Designing a nanobody against a Clostridium sigma factor

The target, a Clostridium sigma factor or possibly one domain of it: MNDKEVVRCLKEREQKGIEILIDKYGKLIYGVIKYTINKKDSESDFEDIFYEVLMKIWDSIIEYDEEKSVLRNFIISITKYTAI

The starting nanobody: EVQLLESGGGEVQPGGSLRLSCAASGFTLSDYAMSWYRQAPGKQREWVSVILRSGRTMYAESVKGRFTISRDNAKNTLYLQMSSLRAEDTAVYYCAKLSEGGYAFRESDYDYWGQGTLVTVKP

A model of the two together, with the target as the first chain:
Amino acid sequence: MNDKEVVRCLKEREQKGIEILIDKYGKLIYGVIKYTINKKDSESDFEDIFYEVLMKIWDSIIEYDEEKSVLRNFIISITKYTAI
Amino acid sequence: EVQLLESGGGEVQPGGSLRLSCAASGFTLSDYAMSWYRQAPGKQREWVSVILRSGRTMYAESVKGRFTISRDNAKNTLYLQMSSLRAEDTAVYYCAKLSEGGYAFRESDYDYWGQGTLVTVKP
Repeated sequence: MNDKEVVRCLKEREQKGIEILIDKYGKLIYGVIKYTINKKDSESDFEDIFYEVLMKIWDSIIEYDEEKSVLRNFIISITKYTAI
Repeated sequence: EVQLLESGGGEVQPGGSLRLSCAASGFTLSDYAMSWYRQAPGKQREWVSVILRSGRTMYAESVKGRFTISRDNAKNTLYLQMSSLRAEDTAVYYCAKLSEGGYAFRESDYDYWGQGTLVTVKP
């Protein structure tokens, strides 16, 4: 599924939009969190951070403007900010 | 043998409250993420709420602020406290256990489901 469809599902508040986000970007989100928290020793926070990232994307997608940034970079920024 | 048994459903007026229970057996409830789903007549089943292993909770937008998921580990029981009920909350409510390594928002990653309890909000 392309980024336009991911954004459309999320902006329309369709619950399956989160599943599609995980399918396309879950590994990216996982990798960014793992890199960030691997400078620390806590594995126990990983699950909570992962789902917090998904919630922040869900909430913030309403304000997302594809003319200002690509979805991948939007996701990376939220993930880095949340994992710190 | 893993089993989930929902109870507490019934008929209620708009604005009313109900508490659903899900008695778990065959596993320790707090070792897994647990969710409530619901299915209204003629609609696809939809996610309502999850409690993660850590105890962190999350809610669908349509129920946020009105529903509270919780668990009682001593009783091995999951709860859904529902308040400010609306007609659109009428559905069969299911509790579900996430499989090892599953994603909490992926319905197909839930390996055990209860039989459901009916909640009817009258007009």

The site is largely helical, with a hydrophobic patch (target Ile18, Ile22, Phe50, Tyr51, Leu54 and Met55) bordered by acidic residues. From the binder's CDR3 loop, Tyr103, Ala104 and Phe105 cover much of the patch, while Arg106 forms a salt bridge with target Asp23. From CDR2, Leu52 and Met58 lean on target Tyr51, and Arg53, Ser54 and Arg56 meet the target's acidic pair, Glu47 and Asp48.

Each chain is numbered sequentially, with no antibody numbering scheme. Every mutant is made from and compared with the incumbent, the best design so far. All structures and binding outcomes here are computed predictions, and none comes from an experiment.

1. What does Ala104→Pro in the binder's CDR3 do? Result: predicted affinity decreases. Alanine rests against target Tyr51 and hydrogen-bonds to it through the backbone. Proline restricts the backbone and has no amide hydrogen, which could disturb that arrangement, but the mutant cannot be placed reliably on the target.

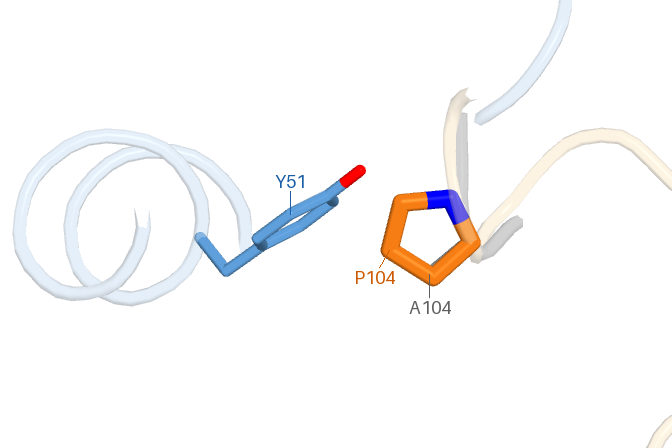
Ala104→Pro overlaid on the earlier pose beside target Tyr51, with the old side chain gray, the new one orange and the target blue. These views use one predicted model apiece and draw its polar contacts as dashes; the text counts only contacts that most of the models share.

2. How does the CDR3 pair Ala104→Met/Phe105→Ile fare? Result: there is a decrease in predicted affinity. In the incumbent both residues touch target Tyr51, and Phe105 also reaches target Ile18 and Leu54. The mutant's position is uncertain, and the two changes cannot be separated here.

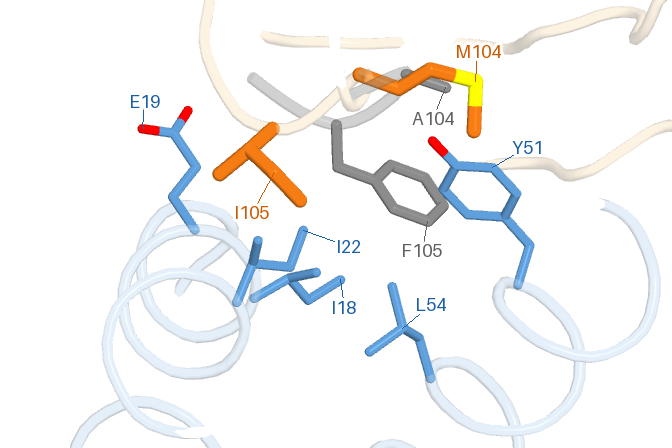
Ala104→Met/Phe105→Ile overlaid on the earlier pose, near target Ile18, Tyr51 and Leu54.

3. What about Ser99→Gly/Tyr103→Phe, also in CDR3? Result: predicted affinity decreases sharply. Ser99 has no lasting contact with the target, while Tyr103 lies against target Ile22 and Phe50. Glycine may loosen the loop, or the tyrosine hydroxyl may matter, but there is no dependable model of the complex to help decide.

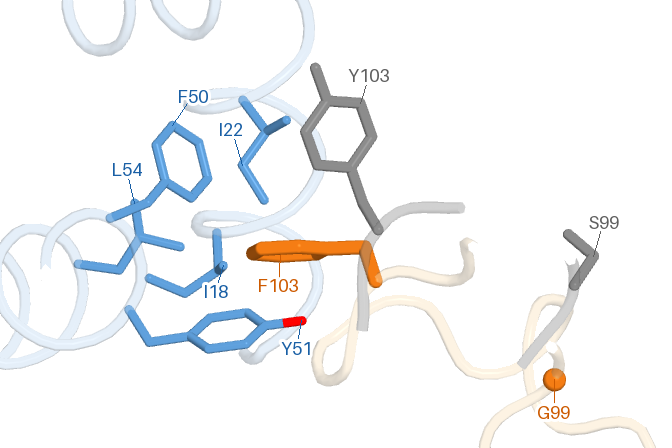
Ser99→Gly/Tyr103→Phe, with target residues including Ile22, Phe50 and Tyr51.

4. What follows from Arg56→Asp/Gly102→Arg, in CDR2 and CDR3 respectively? Result: a large decrease in predicted affinity. Arg56 sits against target Asp48, and Gly102 only grazes target Tyr51. An aspartate could be repelled by this acidic surface, and an arginine may not fit where glycine did. Both are inferences, since no clear binding mode emerges.

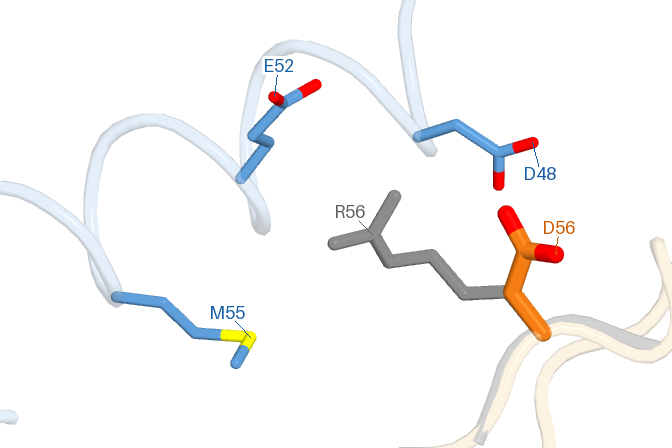
Arg56→Asp overlaid on the earlier pose, near target Asp48, Glu52 and Met55.

5. How does Arg56→Tyr in CDR2 compare? Result: predicted affinity decreases. Tyrosine keeps a large side chain but gives up the positive charge beside target Asp48, and its own contacts cannot be assigned. Both mutants that remove this arginine lose ground, suggesting that the charge is useful.

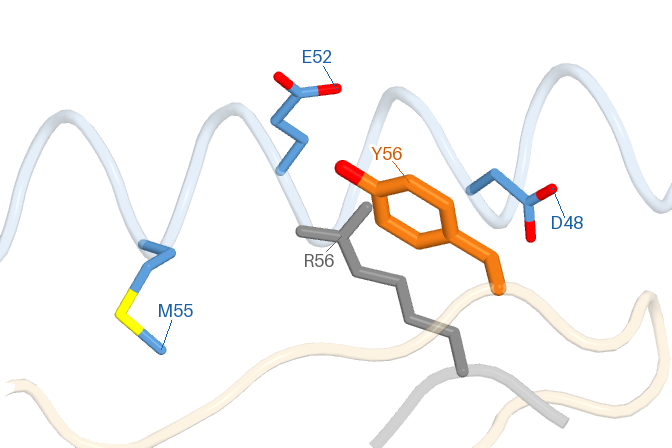
Arg56→Tyr with target Asp48, Glu52 and Met55.

6. What does the CDR3 change Phe105→Ile do alone? Result: predicted affinity decreases steeply. The ring spans target Ile18, Tyr51 and Leu54, whereas the mutant finds no convincing position. Isoleucine is hydrophobic too, so the ring's reach and flat shape probably matter. The contacts do not explain why mutant 2, which includes this change, suffers less.

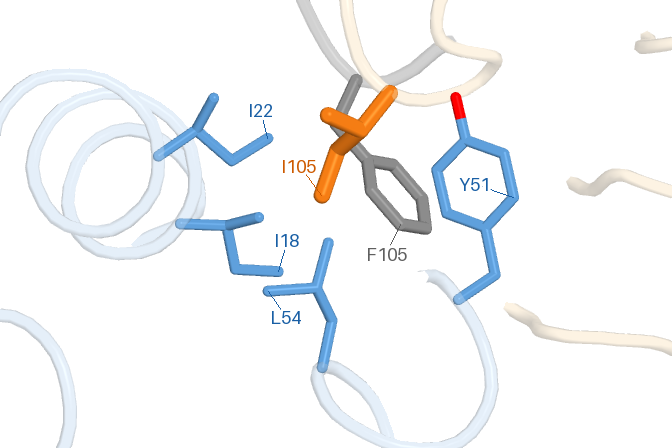
Phe105→Ile with target Ile18, Ile22, Tyr51 and Leu54.

7. What happens when Leu52→Phe/Ala104→Phe adds rings to CDR2 and CDR3? Result: the decrease in predicted affinity is large. Both original residues press on target Tyr51. Two bulkier groups might crowd that tyrosine, though the modelled complex is too uncertain to show this or to single out either change.

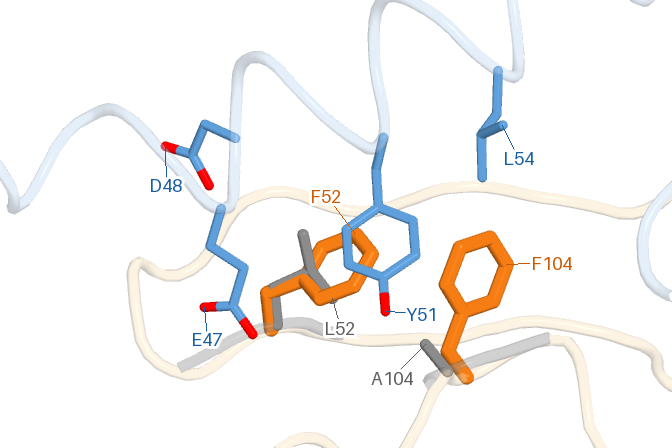
Leu52→Phe/Ala104→Phe overlaid on the earlier pose, near target Glu47, Asp48, Tyr51 and Leu54.

8. How does Ala33→Thr in CDR1 fare? Result: predicted affinity increases, and this mutant becomes the incumbent. Alanine has no consistent partner, while threonine just brushes target Glu47. Nearby, binder Leu52 gains contact with target Asp48, and binder Arg56 forms a salt bridge with target Glu52. The benefit may therefore be indirect, with CDR2 settling more closely against the acidic residues.

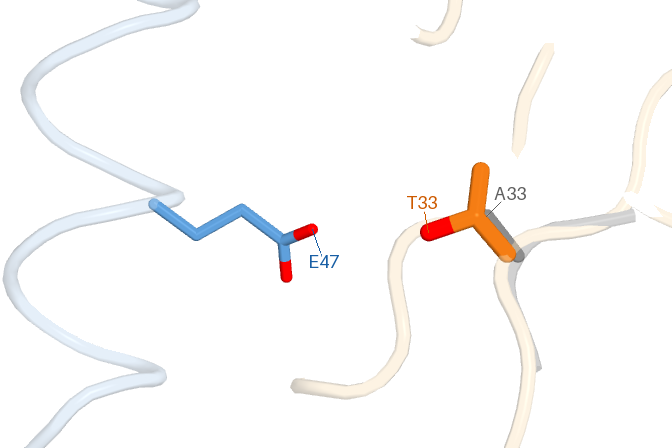
Ala33→Thr with target Glu47.

9. With Thr33 carried forward, what does Phe105→Tyr/Arg106→Asn in CDR3 do? Result: predicted affinity decreases greatly. Phe105 nestles among target Ile18, Tyr51, Leu54 and Met55, while Arg106 touches target Glu19 and pairs with target Asp23. The mutant has no trustworthy pose. Burying a hydroxyl among hydrophobic groups could be costly, as could losing the salt bridge.

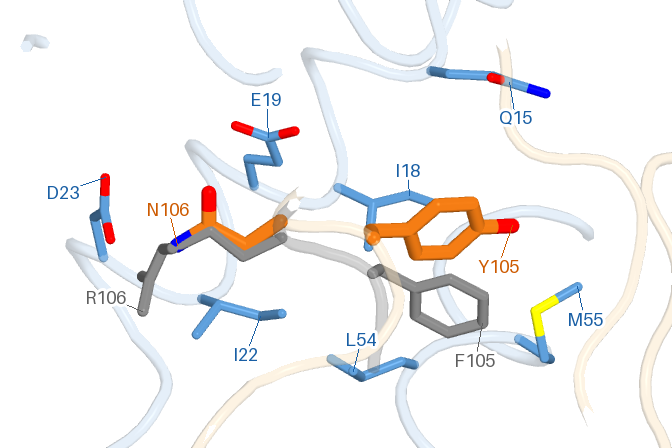
Phe105→Tyr/Arg106→Asn overlaid on the earlier pose, near target Ile18, Glu19, Asp23, Leu54 and Met55.

10. What about Thr33→Ala/Tyr103→Phe, in CDR1 and CDR3? Result: predicted affinity decreases. Phe103 keeps target Ile22 and Phe50 and adds target Tyr51 and Leu54, but Ala33 loses the light touch on target Glu47. Also gone are binder Leu52's contact with target Asp48 and the backbone hydrogen bond between framework Trp47 and target Gln15. Undoing the gain of mutant 8 is a plausible cause.

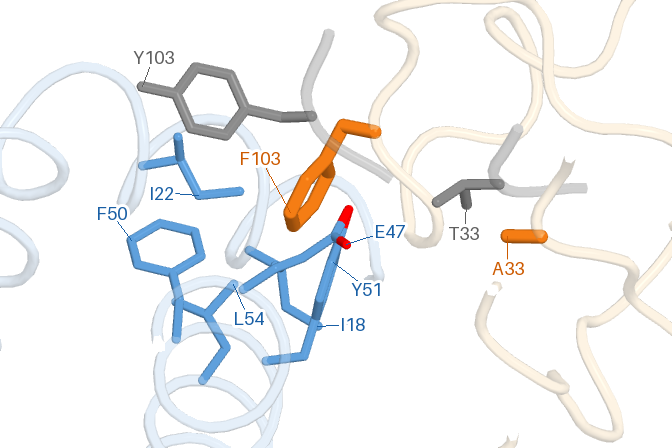
Thr33→Ala/Tyr103→Phe with target Ile22, Glu47, Phe50, Tyr51 and Leu54.

11. How does Met58→Phe/Ser99→Ala, in CDR2 and CDR3, compare? Result: an increase in predicted affinity, so both changes join the incumbent. Phe58 retains methionine's contacts with target Tyr51 and Met55 and extends to target Glu52, against which binder Arg56 no longer packs. Position 99 has no stable target contact before or after. A broad, rigid ring may cover this surface better, but Ala99 could also help by shaping the loop.

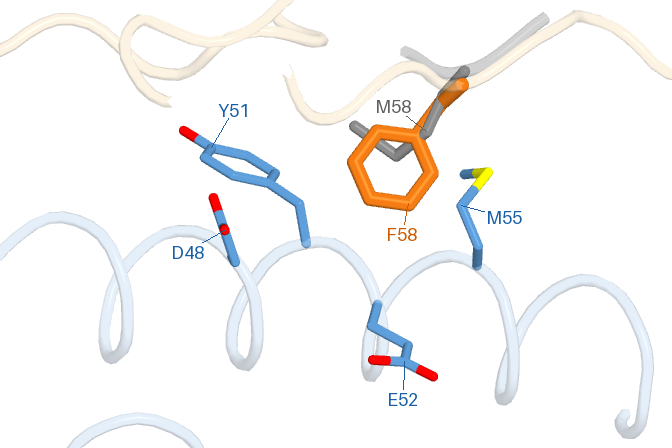
Met58→Phe with target Asp48, Tyr51, Glu52 and Met55.

12. What does Tyr103→Phe in CDR3 do by itself? Result: predicted affinity is essentially unchanged, and the incumbent keeps tyrosine. Either ring lies against target Ile22 and Phe50, so the hydroxyl seems dispensable here. This points toward the accompanying changes as the trouble in mutants 3 and 10, although those were built on different incumbents.

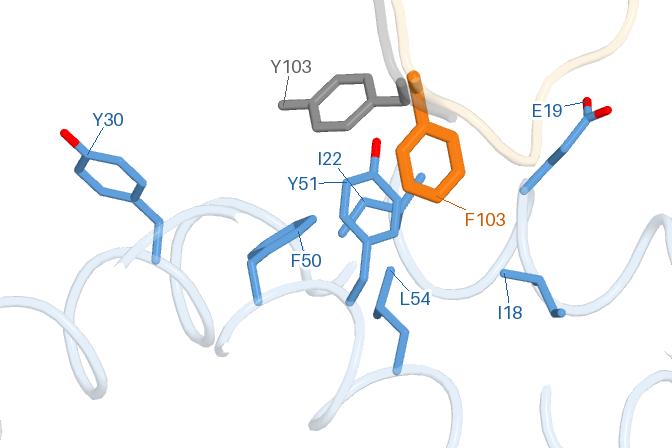
Tyr103→Phe with target residues including Ile22, Tyr30 and Phe50.

13. What follows from the adjacent CDR3 changes Tyr103→Phe/Ala104→Phe? Result: predicted affinity decreases markedly. Phe104 preserves the backbone hydrogen bond and packing with target Tyr51, which Phe103 now touches too. However, binder Phe105 loses that tyrosine, and binder Arg106 loses target Glu19. Since Tyr103→Phe alone is neutral, Phe104 is the likely cause, perhaps because its ring displaces neighbours in the loop.

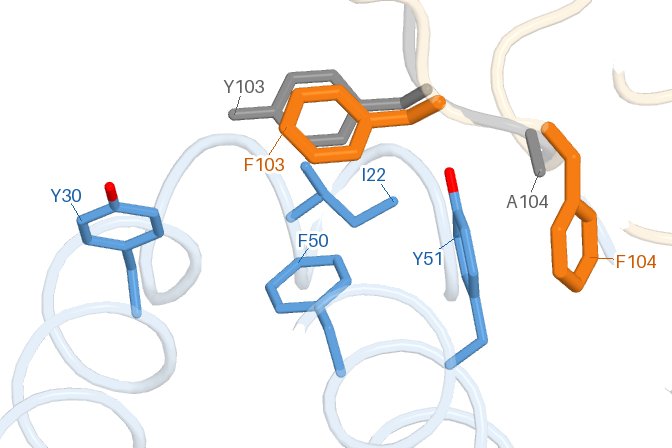
Tyr103→Phe/Ala104→Phe with target Ile22, Tyr30, Phe50 and Tyr51.

14. How does Ala104→Lys in CDR3 fare? Result: predicted affinity increases, making this the incumbent. Lysine gives up alanine's hydrogen bond and packing with target Tyr51 and finds no regular partner. Elsewhere, binder Thr33 gains a hydrogen bond to target Glu47, binder Val50 meets target Tyr51, and binder Tyr103 reaches target Gly26. Binder Phe105 leaves target Ile18, Leu54 and Met55. A flexible, charged side chain may turn toward solvent and let the interface resettle, an option less attractive to methionine or phenylalanine and closed to proline.

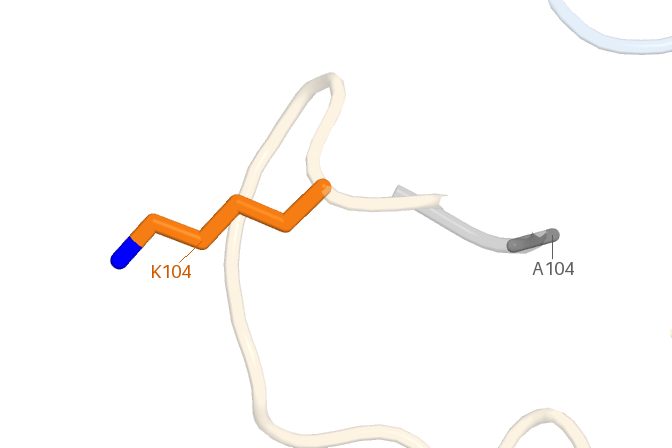
Ala104→Lys with the earlier binder overlaid on the mutant's pose, and no target residue near enough to draw.

15. With Lys104 in place, what does Ser54→Arg in CDR2 do? Result: there is a steep decrease in predicted affinity. Serine hydrogen-bonds to target Asp48. Arginine instead hydrogen-bonds to target Ser44 and forms a salt bridge with target Asp45, while binder Arg56 also loses its contact with Asp48. The new salt bridge apparently cannot make up for the close fit that a small residue allows.

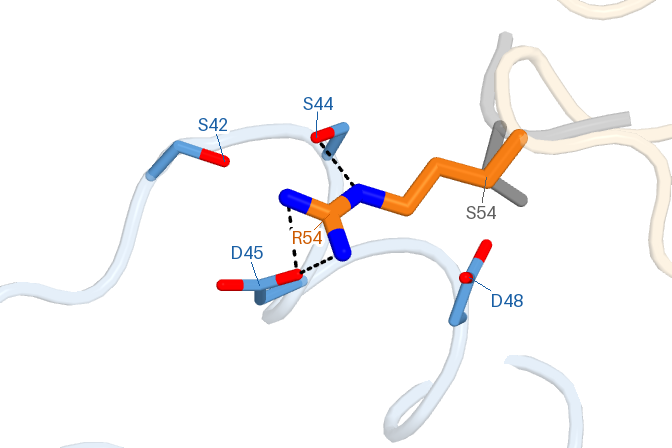
Ser54→Arg with target Ser42, Ser44, Asp45 and Asp48.

16. What about Arg53→Asn in CDR2? Result: predicted affinity decreases by a wide margin. Arginine forms salt bridges with target Glu43 and Glu47, whereas the shorter, neutral asparagine only skims target Ser44 and Glu47. Binder Glu61 gains packing against target Trp58, but binder Tyr103 loses target Lys27, and binder Phe105 loses target Glu47 and Phe50. The salt bridges thus seem to help seat CDR3 as well.

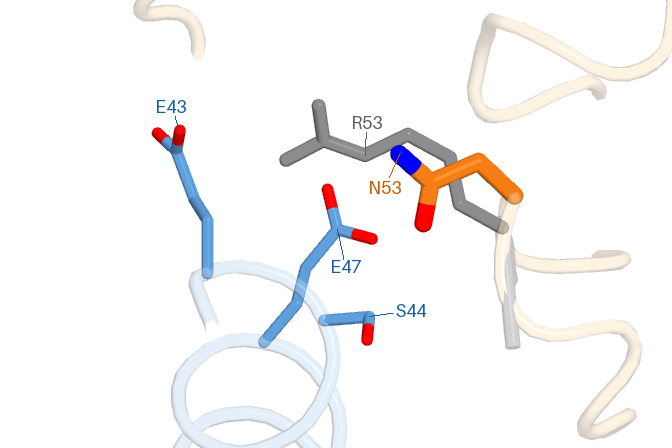
Arg53→Asn with target Glu43, Ser44 and Glu47.

The best design overall is mutant 14, which carries Ala33→Thr/Met58→Phe/Ser99→Ala/Ala104→Lys. Its predicted affinity is far higher than that of the starting nanobody, and its interface is modelled with confidence.

Its sequence: EVQLLESGGGEVQPGGSLRLSCAASGFTLSDYTMSWYRQAPGKQREWVSVILRSGRTFYAESVKGRFTISRDNAKNTLYLQMSSLRAEDTAVYYCAKLAEGGYKFRESDYDYWGQGTLVTVKP

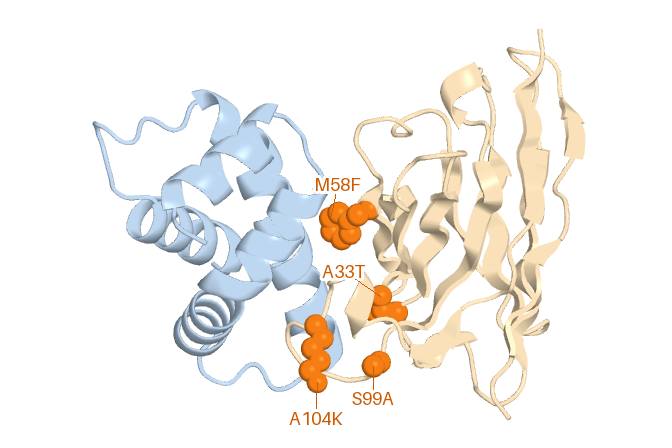
The final complex, with the target pale blue, the binder pale orange and the side chains that differ from the start as orange spheres.

What does this target want from a binder? At the centre, the predictions favor hydrophobic cover for target Tyr51, supplied by binder Val50, Leu52, Phe58 and Phe105, and aromatic rings at binder positions 103 and 105 against target Phe50. Tyrosine and phenylalanine do about equally well at 103 where directly compared. Phenylalanine is preferred at 105, while the evidence for Phe58 is shared with Ala99.

Around that centre, the predictions favor long, positive side chains facing the target's acids: binder Arg53 for Glu43 and Glu47, binder Arg56 for Glu52, and binder Arg106 for Asp23. Small hydroxyl-bearing residues suit the closer approaches, with binder Thr33 bonding to target Glu47 and binder Ser54 to target Asp48. At binder position 104, lysine does best of the residues tried, apparently through its effect on the rest of the interface.

The predictions argue against removing those arginines, putting isoleucine at binder position 105, or placing proline or phenylalanine at 104. They also discourage arginine at binder position 54: even on an acidic surface, an extra positive charge can cost more than it gains if it disrupts contacts already in place.